# Mutating a minibinder against Drosophila heterochromatin protein 1E

Target, Drosophila heterochromatin protein 1E: MEFGIWTPTSLSDIEEEDMEYIVEKILDRRIHLGELEYFVKWQNFPDEDNTWELSKFLDCHSLIAQFESQRAKKNLKRQAEIKINEIYVDKAKKLKIEPSLIMDNAFDYGHIAEKILYAINSNGKISLLIQFKDLDQPELIASDMAYSHIPMMVIKFYEEHLKLLHAFSTI

Starting minibinder: RRRRALGSAERRRYRRRLQEIYAEMSALYERVIEAGDPELIRLMIDFLEALYIVLTDGDLETDASFDRLEAMLEEIAAALAAQ

Predicted structure:
């Protein structure tokens, strides 16, 4: 028996190739092999199916922006508490405490940026998630602050990332 | 059925406008980098940020947004010509 005629596109008619999973919630973030990844809860799947996903393949900008903004608030509060404790120790030695001694970002401490990982759009305000040399956690830096310190890194980041976003939007 | 066709035509028009903006930006980008002028770098970053905002906020894919992006590119082109 000869199989001369197939339905050559029958497998291509299956919508599973076009199936997209919906992110319900961002649970955590890590830098793995130099790449930004998010731990994702998938809509309509149990917690056992949570996965680490590369940020560049996720289409959930608002959830990521919310996660990173909340994480940055928590880290600023903790850093302020640590600095207050350090000031109290120094005061016990001899010195006055000034509220203006609280620094806002890694650039203020002289850390050197290594890589921009992601851009956060919060209601038209851009912040950049930046990896610093010798720091184990990236920081969320206001766009104007990043421009004043690393303008060439900023422009190169956008050139690369806008290309990726454009390609996904037009397909 | 009729709504799908109308939405498809509007999406294709916006996609075409976006492609034209990308082409113009690409033509200016290397010139801006080669010039190395801080003011040109700032103008390009302002444009790239505005474009990113449009791409990451679905409500901003509008003719008004594209008109603004085109005006920003004209400003960059004019500043390059003044070099």
């Amino acid at each position: 028996m000869e199989f001369g005629i197939w339905t050559p596109t029958s497998l291509s008619d299956i919508e599973e190739e076009d199936m997209e999973y919906i992110v319900e919630k961002i649970l955590d973030r890590r830098i793995h092999l130099g790449e930004l990844e998010y731990f994702v809860k998938w809509q309509n799947f149990p917690d056992e199916d949570n996965t680490w996903e590369l940020s560049k393949f996720l289409d959930c900008h608002s959830l990521i922006a919310q996660f990173e903004s909340q994480r940055a608030k928590k880290n600023l509060k903790r850093q302020a508490e640590i600095k207050i404790n350090e000031i109290y120790v120094d005061k016990a030695k001899k010195l006055k405490i000034e509220p203006s001694l609280i620094m806002d970002n890694a650039f203020d401490y002289g850390h050197i940026a290594e890589k921009i990982l992601y851009a956060i759009n919060s209601n038209g305000k851009i912040s950049l998630l930046i990896q610093f040399k010798d720091l184990d956690q990236p920081e969320l830096i206001a766009s104007d602050m990043a421009y004043s310190h690393i303008p060439m890194m900023v422009i190169k980041f956008y050139e690369e990332h806008l290309k990726l976003l454009h390609a996904f939007s037009t397909i | 059925r009729r709504r799908r066709a109308l939405g498809s035509a509007e999406r294709r028009r916006y996609r075409r406008r976006l492609q034209e903006i990308y082409a113009e930006m690409s033509a200016l980008y290397e010139r801006v980098i080669e010039a190395g002028d801080p003011e040109l770098i700032r103008l390009m970053i302002d444009f790239l940020e505005a474009l990113y905002i449009v791409l990451t906020d679905g409500d901003l894919e509008t003719d008004a947004s594209f008109d603004r992006l085109e005006a920003m590119l004209e400003e960059i082109a004019a500043a390059l010509a003044a070099q």

All structures and binding outcomes here were predicted by computation, and none was measured experimentally.

## 1. Positions 45 and 48

I45->V + L48->Q, both in the binder's second helix, gave a better predicted binder than the starting design. The smaller V45 gave up target P151 but still packed against Y147, V154 and I155. Q48 kept leucine's contacts with target I155, Y158 and L162, and added a hydrogen bond to the I155 backbone. Either mutation could have contributed, and both were carried forward in the new reference.

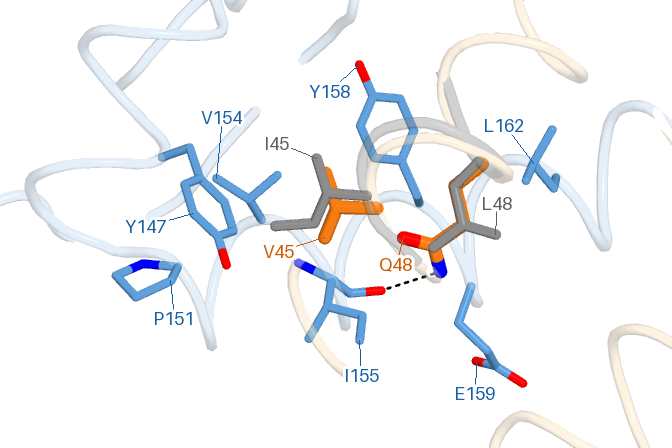
I45->V + L48->Q near target Y147, I155, Y158 and L162, with old side chains gray, new ones orange and target residues blue. These views use one predicted model apiece and draw its polar contacts as dashes; the text goes by what most predictions agree on, which may be fewer bonds.

## 2. Position 22

Y22->S, in the first helix, made a far poorer predicted binder than the reference. Tyrosine had lain against target L162, K163 and H166, whereas serine reached only H166, and the pose shifted. The large ring probably helped to seat this helix.

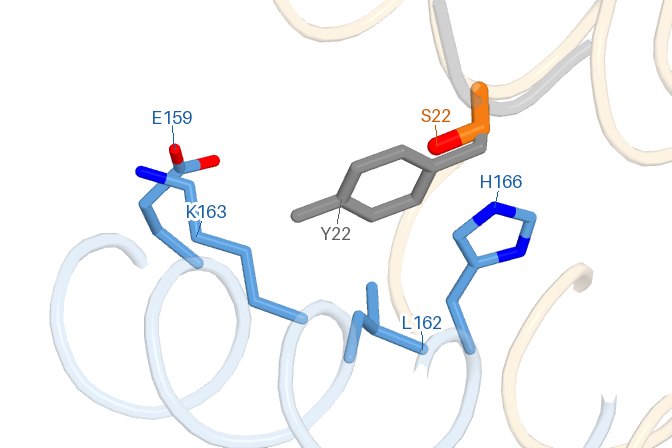
Y22->S beside target L162, K163 and H166.

## 3. Position 55

The L55->S mutant was a much poorer predicted binder. Leucine, late in the second helix, had packed against target L165, a nonpolar contact that a small hydroxyl side chain would be unlikely to replace. The mutant could not be placed reliably on the target.

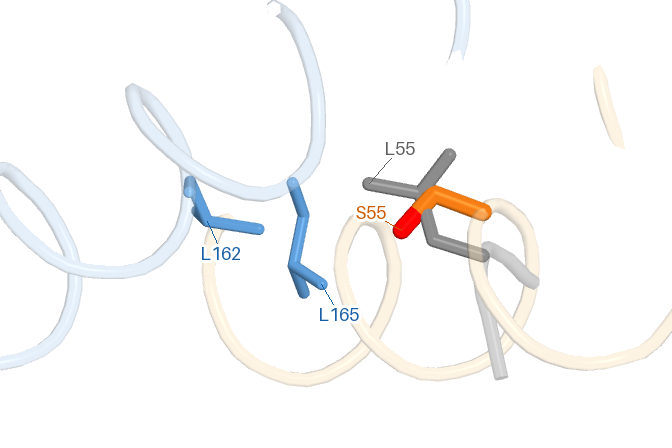
L55->S, laid onto the reference pose, with target L162 and L165.

## 4. Positions 25 and 33

With M25->R + I33->V in the first helix, the design was a poorer predicted binder. Methionine had only grazed target L162, and arginine formed a salt bridge with target E159. However, isoleucine's packing on target I155 gave way to valine's faint contacts with M152 and I155. Looser packing may have outweighed the new charge pair, though the mutations were not separated.

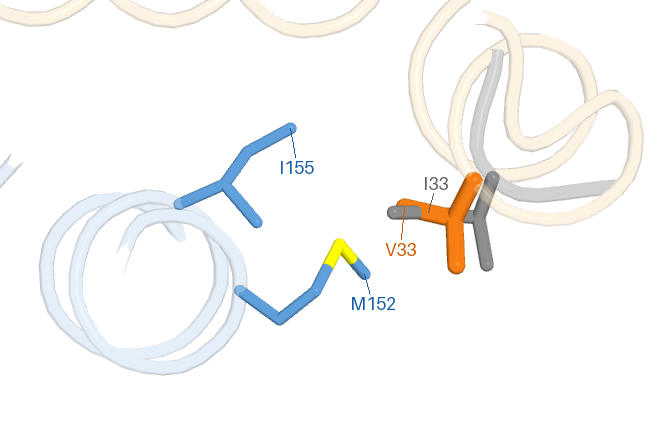
I33->V beside target M152 and I155.

## 5. Position 56

T56->Y yielded a poorer predicted binder. Threonine, in the second helix, had packed on target H61 and hydrogen-bonded to target N121. Tyrosine touched both but bonded to the H61 backbone instead, suggesting that a compact hydroxyl group directed at N121 suited the site better.

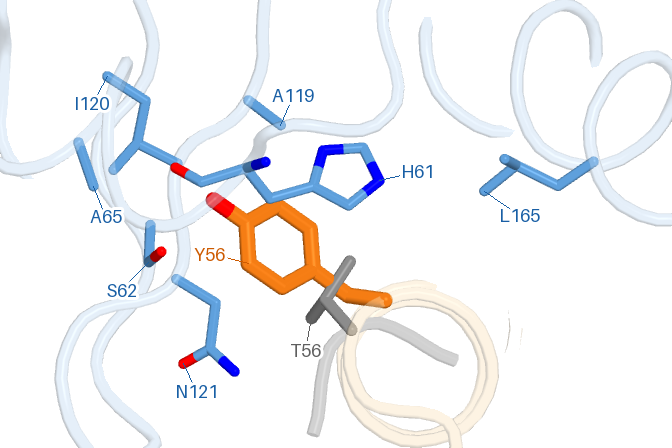
T56->Y with target H61 and N121.

## 6. Position 42

R42->Q produced a far poorer predicted binder, with no dependable pose. Arginine, early in the second helix, had packed against target Y147 and hydrogen-bonded to it through the binder's backbone. Glutamine has the same backbone, so the loss presumably involved the side chain's length or charge.

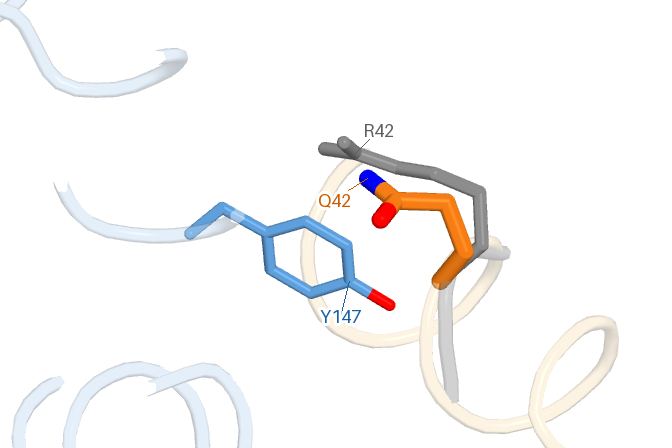
R42->Q, laid onto the reference pose, beside target Y147.

## 7. Position 53

After I53->K, the design was a much poorer predicted binder. Isoleucine in the second helix had rested on target G124 and I126, a surface that offers no partner for a positive charge. Lysine probably fitted it badly, and no convincing complex emerged.

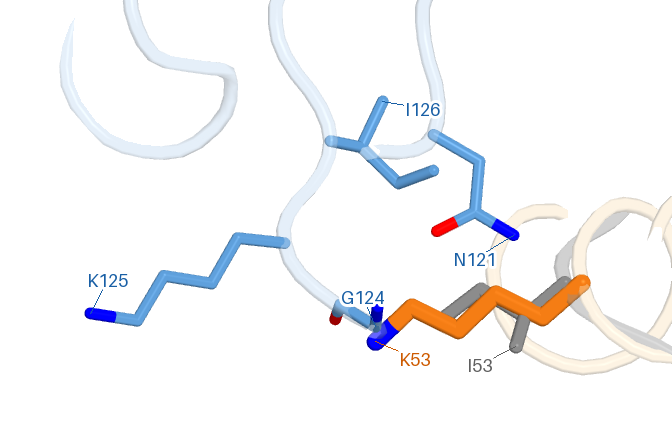
I53->K, laid onto the reference pose, near target G124 and I126.

## 8. Positions 25 and 42

M25->K + R42->E also gave a far poorer predicted binder, whose position on the target was uncertain. The pair replaced a light contact with target L162 and reversed the charge beside target Y147. Losing R42 was a plausible cause, given mutant 6, but K25 could have shared the cost.

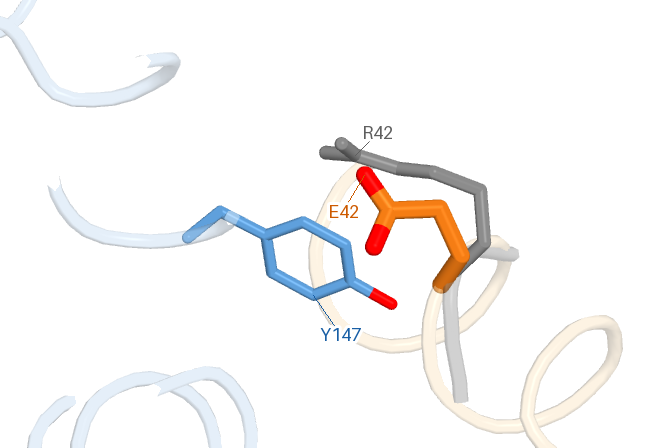
R42->E, laid onto the reference pose, next to target Y147.

## 9. Positions 4 and 29

The R4->E + Y29->T mutant was a poorer predicted binder. Position 4, in the N-terminal loop, had no lasting target contact in either form. In the first helix, tyrosine had spanned target I155 and E159, while threonine touched only E159. Uncovering I155 may have mattered, although the loop's charge reversal could not be excluded.

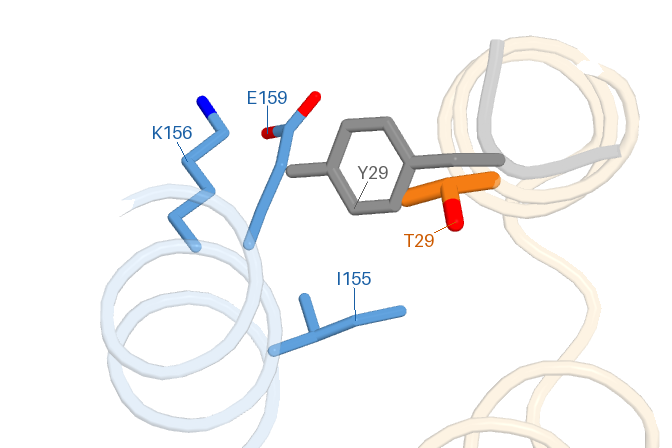
Y29->T with target I155 and E159.

## 10. Position 15

R15->Q made a better predicted binder and was kept in the new reference. Arginine in the first helix had brushed target S169 and T170, and glutamine brushed only S169, which explained little. Elsewhere, binder Y22 lost target K163 but hydrogen-bonded to the L162 backbone, while binder M25 and E49 packed on target L162 and I126, respectively. The benefit may therefore have been indirect.

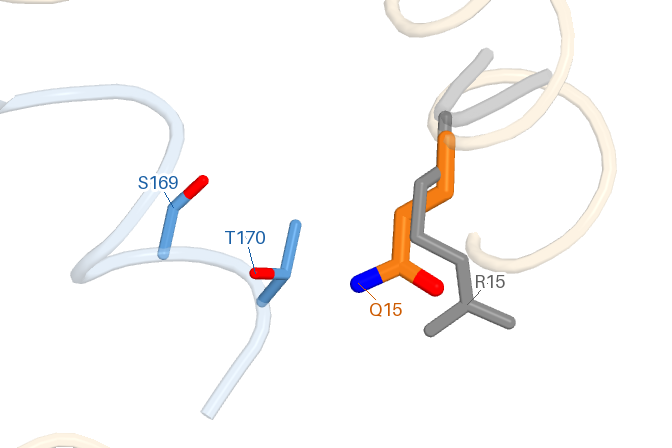
R15->Q near target S169 and T170.

## 11. Positions 49 and 53

Against this reference, E49->A + I53->V was a far poorer predicted binder. Glutamate, midway along the second helix, had hydrogen-bonded to target S143 and Y158 and packed on I126 and Y158. Alanine lost both bonds and hardly reached either packing partner. Valine retained isoleucine's contacts with target G124 and I126, but this mutant alone could not apportion the loss.

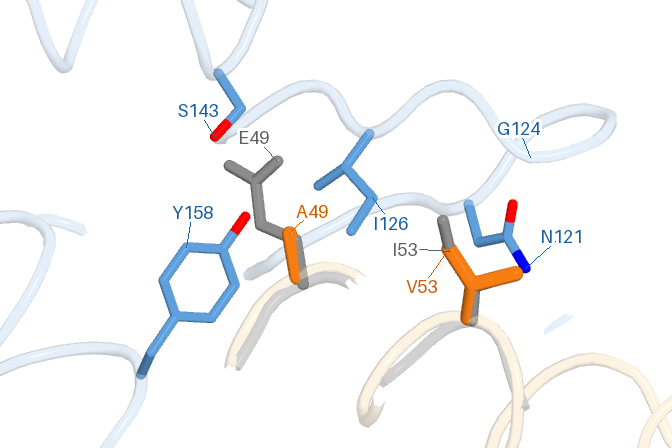
E49->A + I53->V among target G124, I126, S143 and Y158.

## 12. Position 48

The reversion Q48->L gave a poorer predicted binder. Leucine still packed on target Y158 and L162 but lost both the packing and the backbone hydrogen bond to I155. This isolated a benefit of glutamine, probably because its amide could bond to the backbone while its methylene groups lay against nonpolar neighbors.

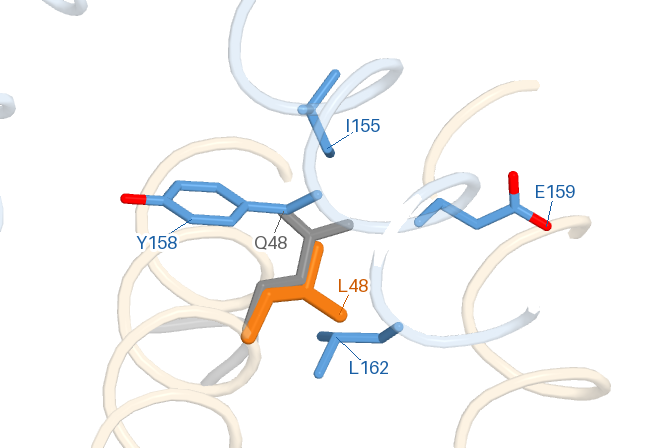
Q48->L with target I155, Y158 and L162.

## 13. Position 53

On its own, I53->V made a much poorer predicted binder. Valine still touched target G124 and I126, but the pose moved, and binder Y22 and E49 lost their hydrogen bonds to target L162 and Y158, respectively. Together with the lysine result, this suggested that the site needed isoleucine's particular size and shape.

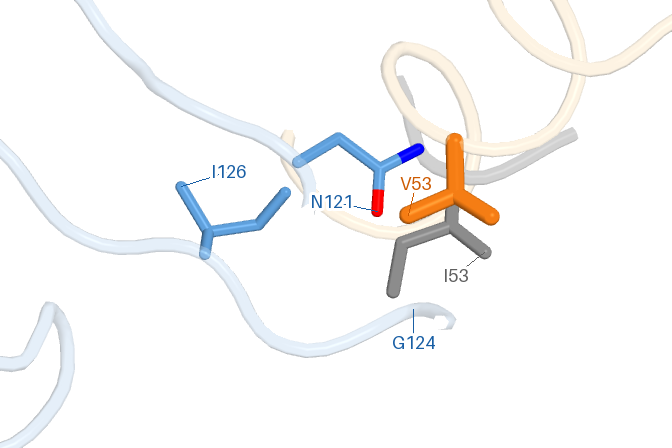
I53->V beside target G124 and I126.

## 14. Position 49

E49->D resulted in a far poorer predicted binder. Aspartate preserved the charge, the hydrogen bonds to target S143 and Y158, and the packing on Y158, but no longer reached target I126. Being one methylene shorter, it may have made those bonds with less favorable geometry.

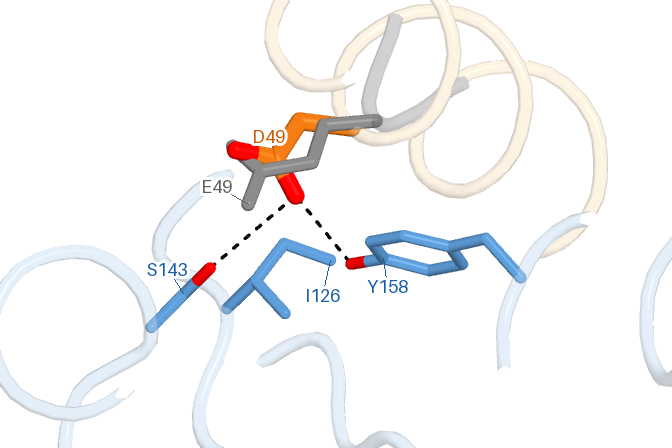
E49->D with target I126, S143 and Y158.

## 15. Positions 22 and 29

The design bearing Y22->N + Y29->R was a much poorer predicted binder. N22 hydrogen-bonded to target H166 but lost tyrosine's packing and its bond to the target L162 backbone. R29 kept the contacts with target I155 and E159 and added a salt bridge to E159. Mutant 2 made the missing Y22 ring the likelier cause, without clearing R29.

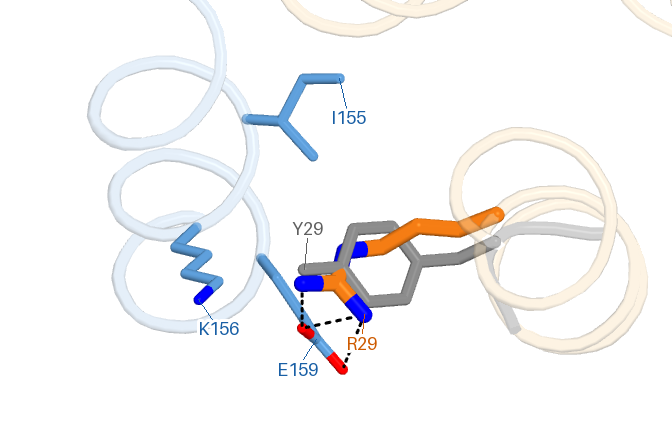
Y29->R beside target I155 and E159.

## 16. Positions 4 and 42

R4->I + R42->Y gave a far poorer predicted binder. Position 4 remained without a steady partner, and Y42 reproduced arginine's packing and backbone hydrogen bond with target Y147. The contacts did not explain the result, and either mutation could have been responsible.

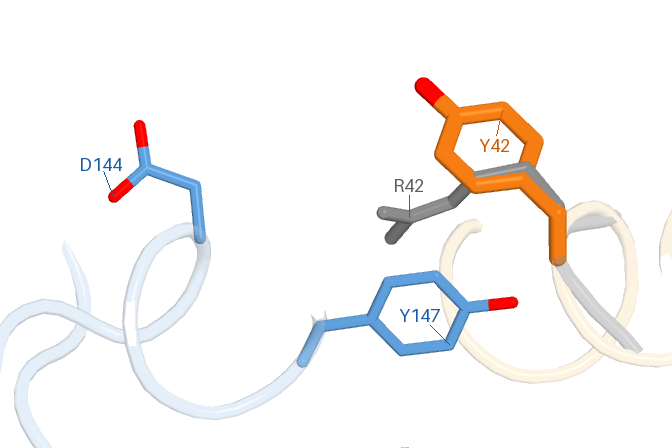
R42->Y near target D144 and Y147.

## 17. Position 49

E49->A alone was a poorer predicted binder. Alanine gave up the hydrogen bonds to target S143 and Y158 and only skimmed I126 and Y158. It nevertheless cost less than aspartate, which kept the bonds, so glutamate's value probably depended on its reach as well as its carboxylate.

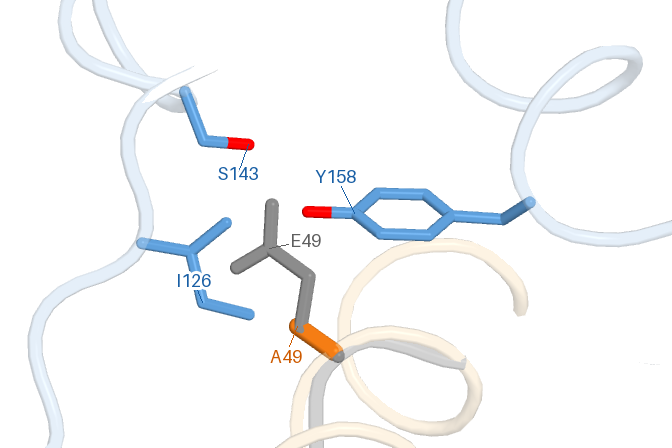
E49->A with target I126, S143 and Y158.

## 18. Position 3

R3->S, in the N-terminal loop, produced a far poorer predicted binder. Neither residue held a persistent contact with the target, so the contacts left this large loss unexplained.

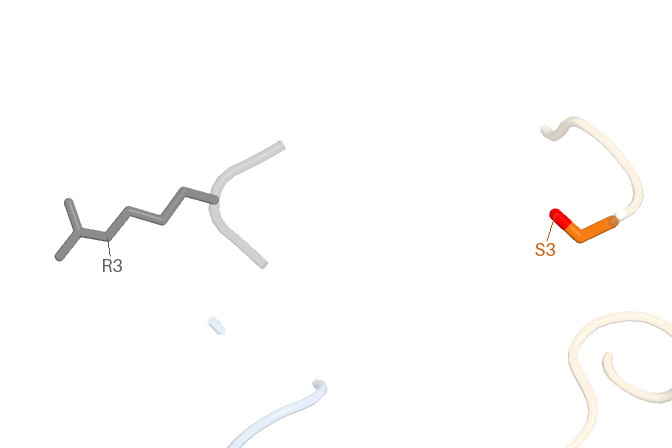
R3->S, with the reference binder laid onto the new pose and no target residue close enough to draw.

## The final design

Mutant 10 was the best overall. Carrying R15->Q + I45->V + L48->Q, it was a far better predicted binder than the starting design, and its interface was modelled with confidence.

Final minibinder: RRRRALGSAERRRYQRRLQEIYAEMSALYERVIEAGDPELIRLMVDFQEALYIVLTDGDLETDASFDRLEAMLEEIAAALAAQ

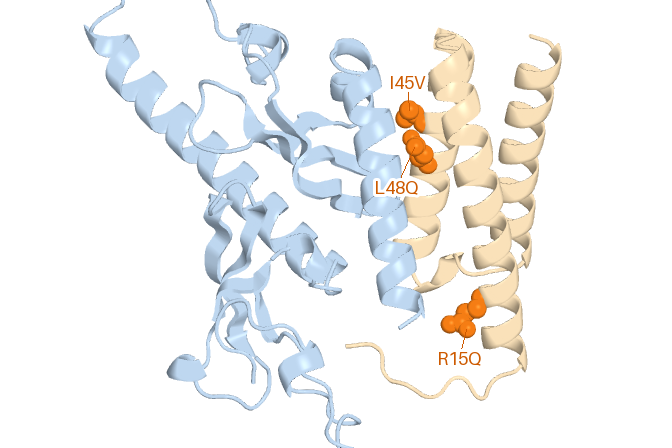
The final complex, with the target pale blue, the binder pale orange and the side chains that differ from the start shown as orange spheres.

## What the predictions favored

The predictions favored two binder helices covering the target's helical I155, Y158 and L162. On the first helix, they preferred a large aromatic Y22 against target L162 and H166. Y29 and I33 covered target I155, although both were changed only in double mutants. At the periphery, glutamine was preferred to arginine at position 15.

On the second helix, they favored R42 on target Y147, Q48 bonding to the target I155 backbone, and a full-length E49 reaching target S143, Y158 and I126. Further along, they preferred nonpolar I53 on target G124 and I126, leucine over serine at 55, and a small hydroxyl-bearing T56 at target N121. V45 was accommodated but never tested alone. Binder Y52, never mutated, packed widely and bonded to the target A119 backbone.

The changes to avoid were shrinking binder positions 22, 49 or 53, placing lysine at 53 or tyrosine at 56, and replacing R42. Neither mutant that gained a salt bridge to target E159 improved predicted binding. The N-terminal arginines also called for caution, since R1 and R2 touched target E20 and D59 in the final model, and replacing R3 was costly despite its lack of a steady contact.